User: The target is an IclR-ED domain-containing protein from Actinomycetes, with this sequence: MPMHCTATGKVLLAFGPRNLVEEVLASPLERRTPHTVNAPGVLLNELARAKANGYAVEYEQTRVGYASVAIPLTGATGFTTGALSITAPTFRADVDKYAGLLAMVSHRITKTISAMRSSAGVP

The starting minibinder is: QEIRIRLQFIAEDGGRVPLHLTAIVKSDDPKDLDKKILEAADAFEKGLELFLKLAKKGKVKKKKKSKYEPEVEEESDYLMKLFYVVRSQ

Predicted complex (target, then binder):
Amino acid sequence: MPMHCTATGKVLLAFGPRNLVEEVLASPLERRTPHTVNAPGVLLNELARAKANGYAVEYEQTRVGYASVAIPLTGATGFTTGALSITAPTFRADVDKYAGLLAMVSHRITKTISAMRSSAGVP
Amino acid sequence: QEIRIRLQFIAEDGGRVPLHLTAIVKSDDPKDLDKKILEAADAFEKGLELFLKLAKKGKVKKKKKSKYEPEVEEESDYLMKLFYVVRSQ
């Protein structure tokens, strides 16, 4: 699953380790659909927007007819430990609704992870 | 309407096995669809919690295989399959 064109990949690139973007850009960016962003400058702008918005959206970049919304799962160090996404047919994709649902789920998951760390005596 | 919900979890400290969970949710009723999304999220939360418990006990093997799926062998692979099967279909 190429990171440059998936919503989860864009989240991991925007919120993840410093060198991950360099690693991805060191390889050819595969064009999976006519809509795939495979120009480095355009990708970097998408990542900046995702960081500003707190979520990433991709429209038909991975598969024609489908759009995805993703958000980060943020760890204790401030870097993402993962991503959570919803993929739906483009004509039915409700980005604002999905971003809201994902934010609620992410909050629950982050809280559960923190509770597990607290039970071990470390906040 | 058919939607796919995916959880991808990657360890921060490098070298832990990534976890990918996918649920396919189907419904023609928007309110029922919302409910099923939240149920899948609950299953993902429980699955992640169990995965982290097993990883803490050293029961999840660390191995690089594919960018898109972890290689797990015994109990971890079983738990991933279990959570895929529990999805709301």
């Amino acid at each position: 699953m190429p990171m440059h064109c998936t919503a989860t990949g864009k989240v991991l690139l925007a919120f993840g380790p410093r060198n991950l973007v360099e690693e991805v850009l060191a390889s050819p960016l595969e064009r999976r659909t006519p809509h795939t962003v495979n120009a480095p400058g355009v990708l970097l702008n998408e990542l900046a927007r995702a960081k500003a918005n707190g979520y990433a959206v991709e429209y038909e970049q991975t598969r024609v007819g489908y759009a995805s919304v993703a958000i980060p799962l943020t760890g204790a160090t401030g870097f993402t430990t993962g991503a959570l996404s919803i993929t739906a047919p483009t004509f039915r994709a409700d980005v604002d609704k999905y971003a809201g649902l994902l934010a609620m789920v992410s909050h629950r998951i982050t809280k559960t992870i923190s509770a597990m760390r607290s039970s071990a005596g470390v906040p | 309407q058919e939607i796919r919900i995916r959880l991808q979890f990657i360890a921060e400290d490098g070298g832990r096995v990534p976890l990918h969970l996918t649920a396919i949710v189907k419904s023609d009723d928007p309110k029922d669809l919302d409910k099923k999304i939240l149920e899948a999220a609950d299953a993902f939360e429980k699955g992640l919690e169990l995965f982290l418990k097993l990883a803490k006990k050293g029961k999840v093997k660390k191995k690089k295989k594919s960018k898109y799926e972890p290689e797990v062998e015994e109990e971890s692979d079983y738990l991933m399959k279990l959570f895929y099967v529990v999805r709301s279909q």

Where do they meet?

Model: The binder's first strand pairs with the target strand running from Thr81 to Thr87. Its first helix lies against the target helix bearing Lys97, Leu101, Arg108 and Met116. Every structure and binding effect here is a model prediction, not an experimental finding.

User: Round 1 swaps the binder's Asp34, which forms a salt bridge with target Lys97: D34N. Is predicted binding weaker or stronger?

Model: Probably neither, so the start remains the working design. Asn34 only grazes target Lys97 and Leu101, suggesting that this bridge is dispensable.

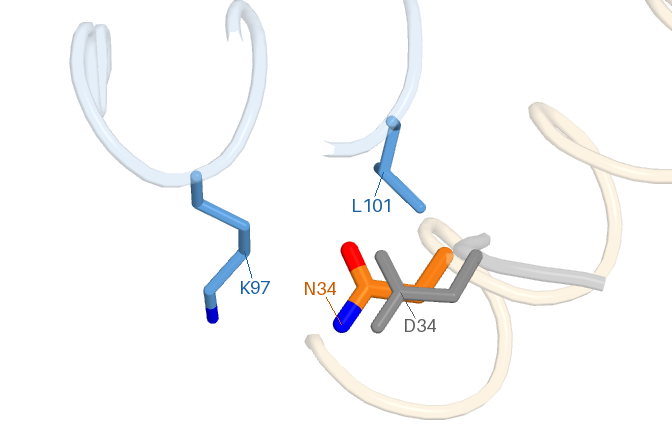
D34N beside target Lys97 and Leu101, with the old side chain gray, the new one orange and target residues blue. The close-ups each come from a single predicted structure, whose polar contacts are dashed; the description keeps to bonds found in a majority of the models.

User: Round 2 pairs D34L with L52R. Binder Asp34 has that same bridge, and Leu52 rests on target Met116. Would the modelled hold be firmer?

Model: No, about as firm, and neither swap stays. The pose shifts, with Leu34 against target Leu101 and Met104. Arg52 still meets Met116, perhaps because arginine's hydrocarbon stem can stand in for leucine.

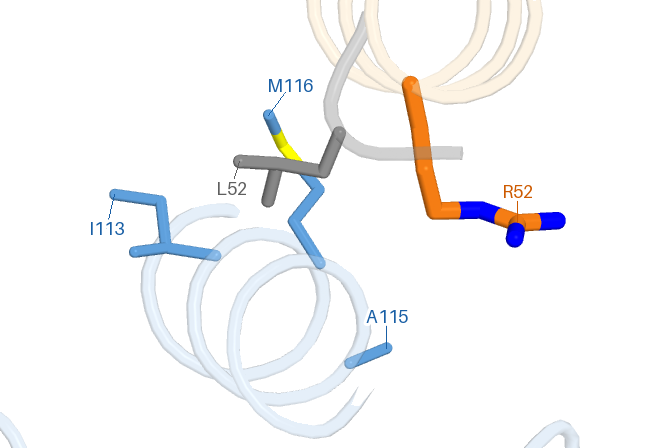
L52R beside target Ile113, Ala115 and Met116.

User: Round 3 is D34E, F44R and K56F. Binder Asp34 pairs with target Lys97, Phe44 sits on target Leu84, and Lys56 brushes target Ala120. Is it predicted to be stickier?

Model: No, less sticky, and the model cannot place it reliably. Putting a charge against nonpolar Leu84 is a plausible cause, though the swaps cannot be separated.

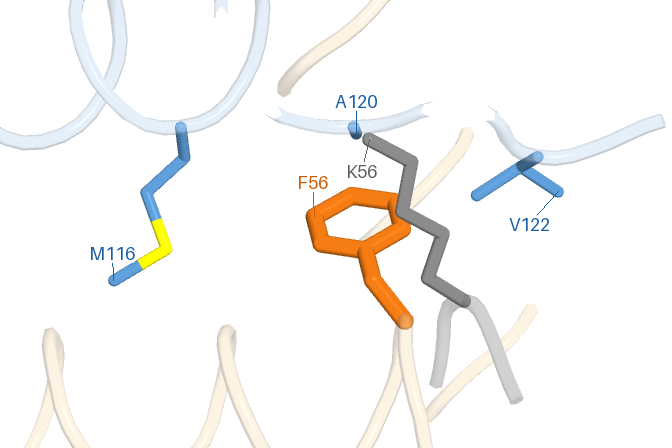
K56F beside target Met116, Ala120 and Val122.

User: Round 4 brings I37N and L48A, where binder Ile37 contacts target Leu101 and Leu48 contacts target Ile113. Weaker or stronger in the model?

Model: Much weaker, most likely, with no trustworthy arrangement to inspect. One swap adds polarity and the other removes bulk, so together they may strip the helix of its hydrophobic footing.

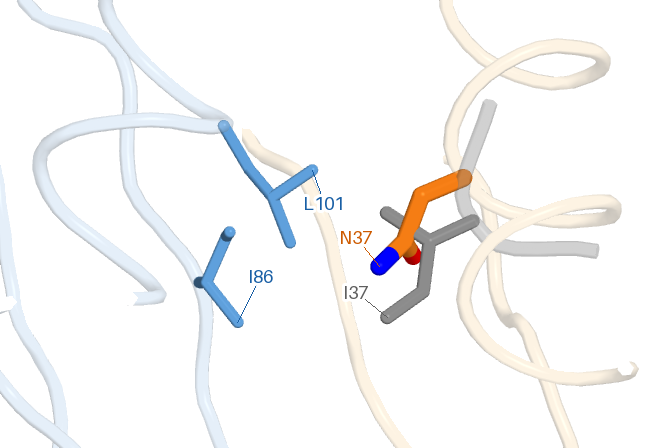
I37N beside target Ile86 and Leu101.

User: Round 5 tries D42N and L52I. Binder Asp42 bridges to target Arg108, and Leu52 lies on target Met116. Would the predicted grip tighten?

Model: No, it is about the same, so the start stays. In a shifted pose, Asn42 hydrogen-bonds to Arg108 and Ile52 keeps Met116. Each seems an adequate substitute.

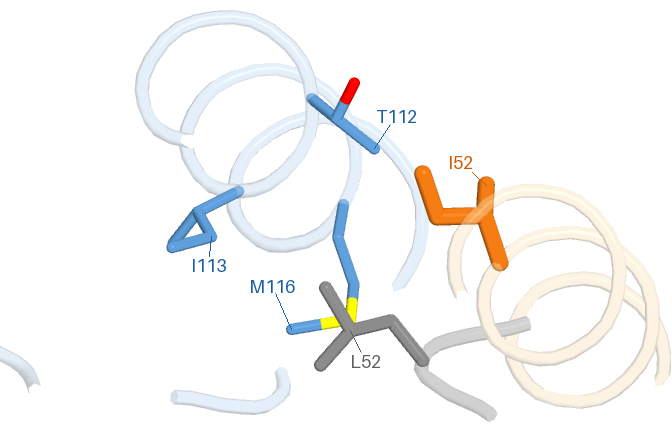
L52I beside target Thr112, Ile113 and Met116.

User: Round 6 is Q1K, K53I and Y68F. Binder Gln1 leans on target Arg92, Lys53 skims target Met116, and Tyr68 has no lasting contact. Stickier, as computed?

Model: No, about equally sticky in the model, and none is kept. Lys1 brushes target Tyr66, Pro89 and Arg92, while Ile53 and Phe68 find no stable partner. These positions seem peripheral in this design.

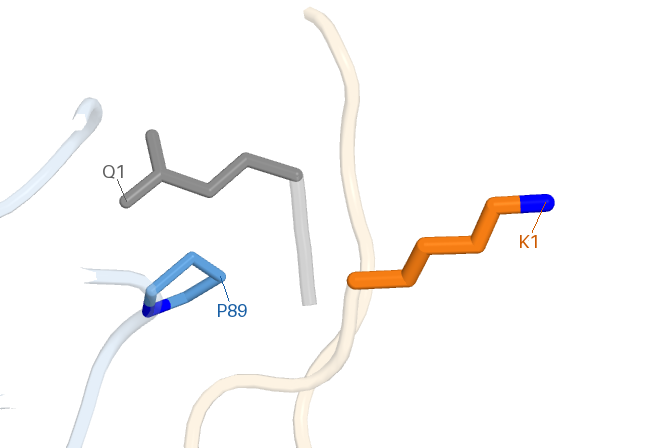
Q1K near target Pro89, with the old binder laid onto the new pose.

User: Round 7 is D42E, lengthening the binder acid that pairs with target Arg108. Which way does predicted binding move?

Model: Probably neither way, so Asp42 stays. Glu42 hardly reaches Arg108. Binder Glu45 also bridges to that arginine, which may explain why the loss is tolerated.

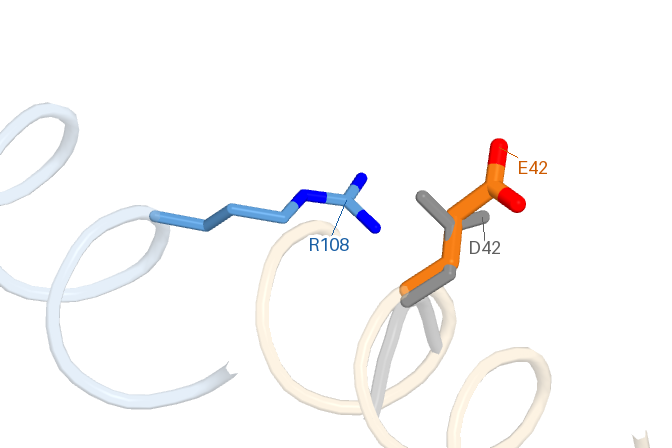
D42E beside target Arg108.

User: Round 8 combines L7Y, D42F and Y68D. Binder Leu7 nestles against target Leu84, Asp42 pairs with target Arg108, and Tyr68 makes no steady contact. A firmer modelled hold?

Model: No, a less firm one, with no dependable pose. Tyrosine may be too large and polar for Leu7's hydrophobic surroundings, but the other swaps could contribute.

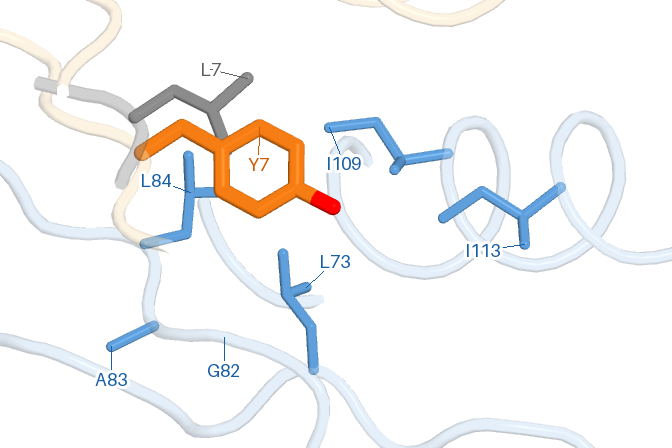
L7Y among target Leu73, Leu84, Ile109 and Ile113.

User: Round 9 is R4Y with E45D. Binder Arg4 makes a backbone hydrogen bond with target Thr87, near the like charge of target Arg63. Binder Glu45 lies along target Arg108, Ile109 and Thr112, with a salt bridge and a hydrogen bond. Predicted to be stickier?

Model: No, about equally sticky, and both are dropped. Tyr4 keeps the backbone bond without the repulsion. The shorter Asp45 keeps the polar links but loses the packing, so a gain and a loss may cancel.

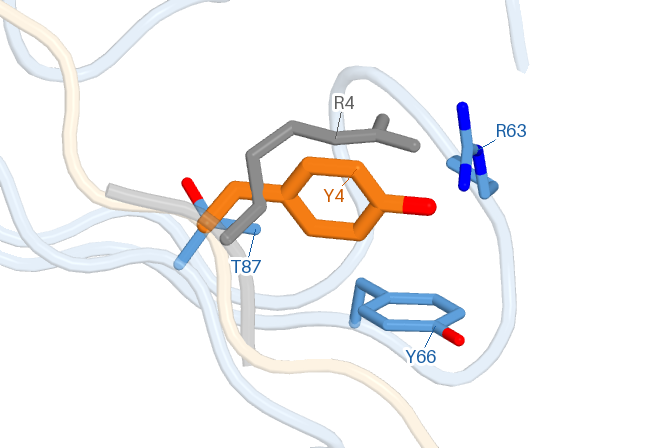
R4Y beside target Arg63, Tyr66 and Thr87.

User: Round 10 brings I5L and P30E. Binder Ile5 rests on target Ile86, and Pro30 has no regular partner. Weaker or stronger in the model?

Model: Stronger, most likely, and this becomes the working design. Leu5 keeps Ile86, Glu30 forms salt bridges with target Arg92 and Lys97, and binder Leu7 gains target Leu73. An acid between basic residues is an appealing explanation, though better strand packing may share the credit.

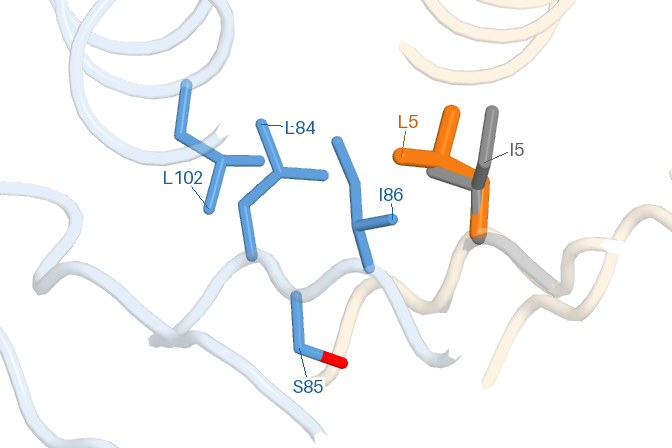
I5L beside target Leu84, Ile86 and Leu102.

User: Round 11 applies R4H and L5A to that design. Binder Arg4 bonds to the backbone of target Thr87, near target Arg63, and Leu5 contacts target Ile86. Would the predicted hold be firmer?

Model: No, less firm. His4 rests on target Pro89 without the backbone bond, and Ala5 scarcely reaches Ile86. Losing both pairing and side-chain bulk probably loosens this end of the strand.

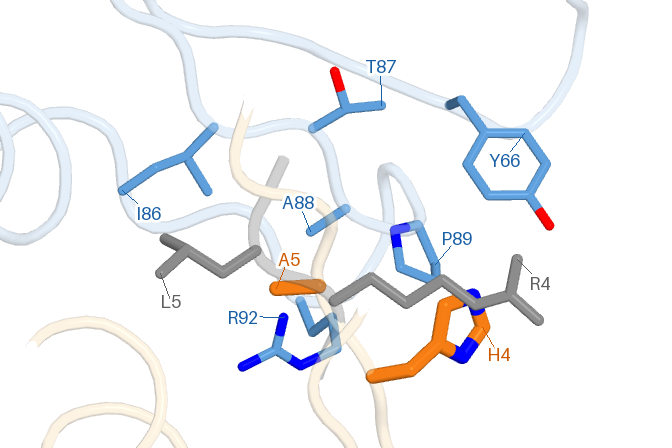
R4H and L5A near target Ile86, Thr87 and Pro89, with the old binder laid onto the new pose.

User: Round 12 is I10S and D13Y. Binder Ile10 pairs its backbone with target Thr81, and Asp13 bridges to target Arg117. Stickier in the model?

Model: No, less sticky. Ser10 keeps the backbone bond, but Tyr13 gives up the bridge and only grazes Thr81. Binder Leu5, Phe9 and Phe44 also lose packing, so the cost may be spread across the interface.

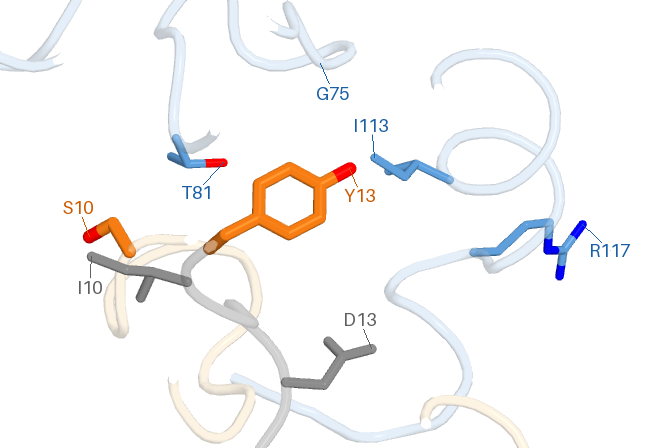
I10S and D13Y near target Thr81, Ile113 and Arg117.

User: Round 13 tries Q1M, Q8S and V72F. Binder Gln1 hydrogen-bonds to target Arg92, Gln8 to target Thr8 and the backbone of Ala83, and Val72 has no steady contact. Is predicted binding weaker or stronger?

Model: Weaker, most likely. Met1 on the binder lies against target Pro89 and Arg92, Ser8 keeps only the backbone bond, and Phe72 finds no partner. The lost side-chain hydrogen bonds may be responsible.

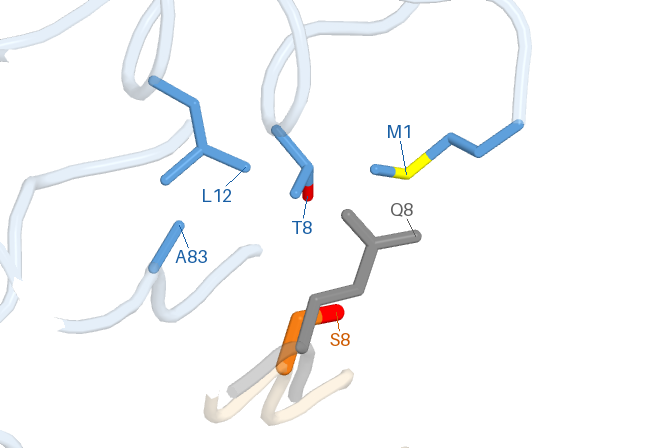
Q8S beside target Met1, Thr8, Leu12 and Ala83.

User: Round 14 is E2I, E30A and Y68D. Binder Glu2 skims the target around Thr87 to Pro89, Glu30 bridges to target Arg92 and Lys97, and Tyr68 has no settled partner. A firmer computed grip?

Model: No, a looser one. Ile2 still only skims, Asp68 stays unpartnered, and Ala30 cannot form either bridge. That is the clearest change, which suggests the acid at 30 is useful.

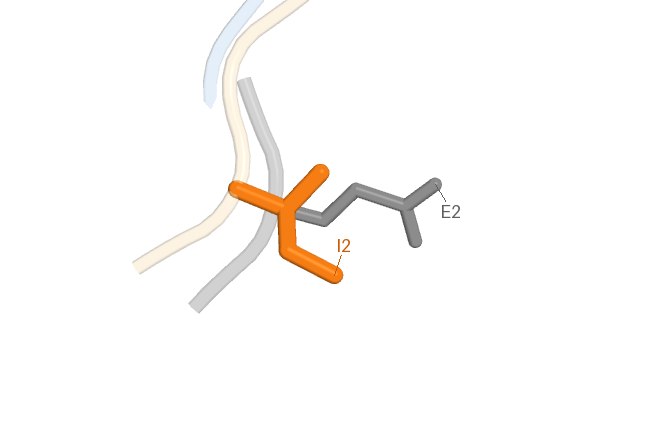
E2I, with no target residue close enough to be drawn.

User: Round 15 pairs I3K with K56E. Binder Ile3 sits on target Ala88, and Lys56 on target Ala120. Predicted to be stickier?

Model: No, less sticky. Lys3 reaches target Ala88 and Tyr98 but brings its positive charge near target Lys97, while Glu56 largely lets go of Ala120. Repulsion and lost packing could both contribute.

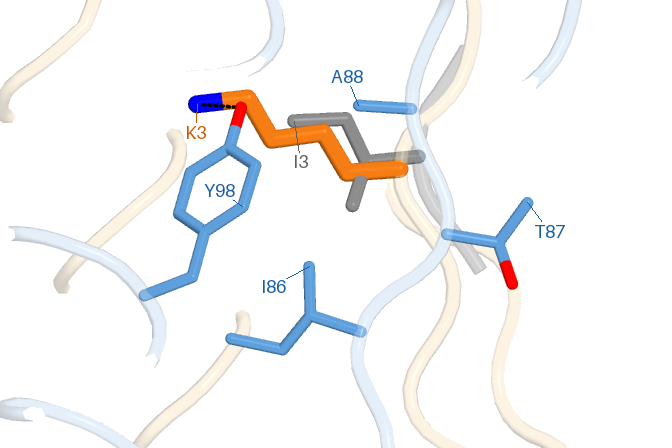
I3K beside target Ile86, Ala88 and Tyr98.

User: Round 16 is E12D, E30R and I37F. Binder Glu12 engages target Thr77, Thr81 and Arg117, Glu30 bridges to target Arg92 and Lys97, and Ile37 brushes target Ile86. Weaker or stronger in the model?

Model: Weaker, most likely. Asp12 retains only the Arg117 bridge, and Arg30 loses its bridges, while Phe37 settles on target Ile86 and Leu101. That extra packing apparently cannot offset shortening one acid and reversing the other's charge.

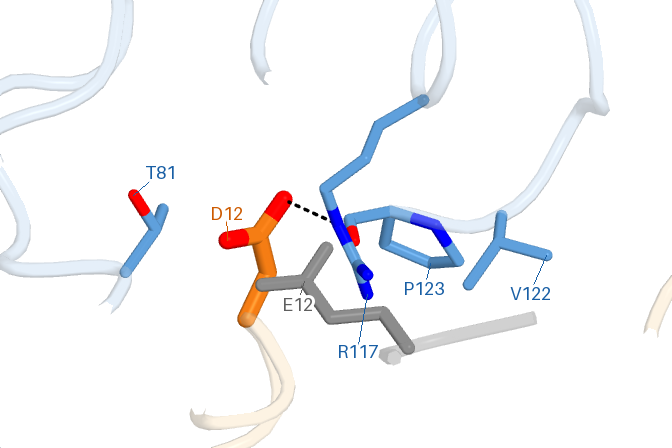
E12D near target Thr81 and Arg117, with the old binder laid onto the new pose.

User: Round 17 is Q8F. Binder Gln8 hydrogen-bonds to target Thr8 and the backbone of Ala83. Would the predicted hold be firmer?

Model: Yes, firmer, and Q8F joins the working design. Phe8 keeps the backbone bond and lays its ring against target Leu12, while binder Phe9 gains target Leu73. This swap comes alone, so it earns the credit. Covering a nonpolar patch seems worth more than the Thr8 bond, and serine would have offered neither.

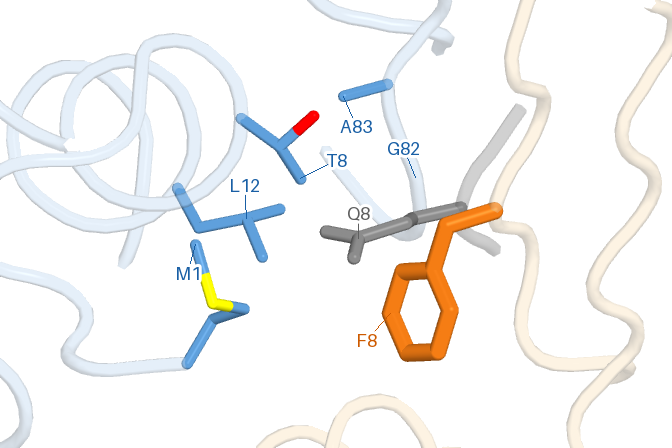
Q8F beside target Met1, Thr8, Leu12 and Ala83.

User: Round 18 brings I3V, R4I and K53R. Binder Ile3 rests on target Ala88, Arg4 pairs its backbone with target Thr87, and Lys53 lies on target Met116. Stickier, as computed?

Model: Yes, predicted to be stickier, and all of them carry forward. The pose shifts, and Val3 touches target Ile86 as well as Ala88, while Ile4 and Arg53 keep the old contacts. Binder Leu5 gains target Leu84, and Phe8 adds target Met1 and Thr8. Valine and isoleucine favor strands and may seat this one better, but no swap is isolated.

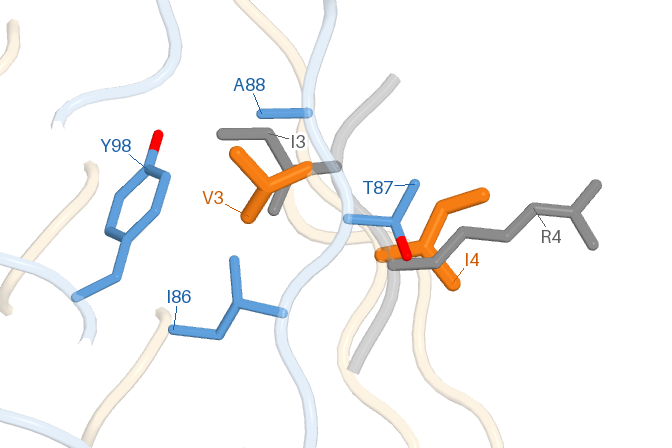
I3V and R4I beside target Ile86, Thr87, Ala88 and Tyr98.

User: Round 19 is I10E, where binder Ile10 pairs its backbone with target Thr81. Is predicted binding weaker or stronger?

Model: Probably neither, so Ile10 stays. Binder Phe8 loses some packing, but Glu10 keeps the backbone bond, which seems to matter more here than the side chain.

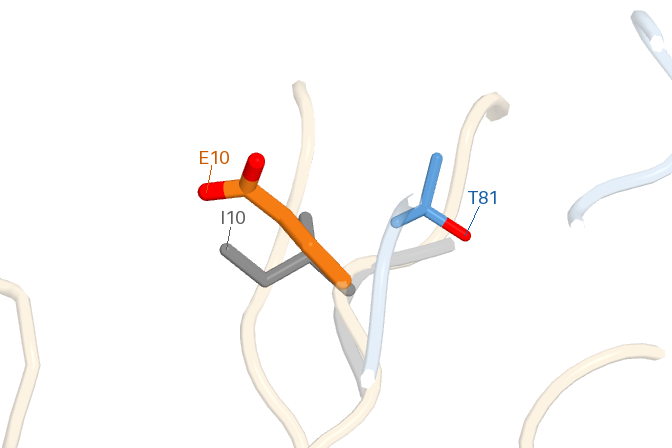
I10E beside target Thr81.

User: Which design comes out best overall?

Model: The one from round 18, carrying I3V, R4I, I5L, Q8F, P30E and K53R. It is predicted to bind far better than the start, with a confidently modelled interface.

Its sequence is: QEVILRLFFIAEDGGRVPLHLTAIVKSDDEKDLDKKILEAADAFEKGLELFLRLAKKGKVKKKKKSKYEPEVEEESDYLMKLFYVVRSQ

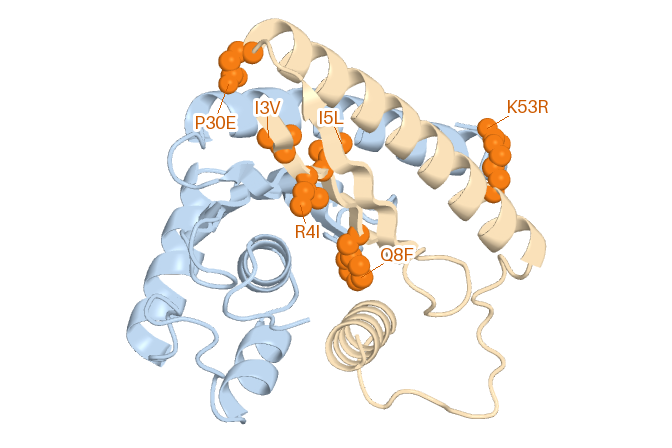
The whole final complex, with the target pale blue, the binder pale orange and side chains that differ from the start as orange spheres.

User: So what does this target want from a binder?

Model: The predictions favor a strand whose backbone pairs with the target at binder positions 4, 6, 8 and 10. Along it, Val3, Leu5, Leu7 and Phe9 provide nonpolar cover for target Ala88, Ile86, Leu84 and Leu73. An aromatic ring at 8, over target Leu12, is the best-supported single gain.

On the binder's first helix, they favor hydrophobic residues at 37 and 44, against target Leu101 and Leu84, and keeping Leu48. Acids suit binder positions 30 and 45, facing target Lys97 and Arg108, and glutamate suits 12, by target Thr77. The second helix adds Leu79 and Phe83 against target Phe79 and Leu20, though no round tests them. Binder positions 10, 34, 42 and 52 tolerate some variety.

The predictions argue against positive charge at binder positions 3 and 30, near target Lys97, and against making the nonpolar contacts at 5, 7, 37, 44 and 48 much smaller or polar. Those warnings come from combined swaps, so each is less certain on its own.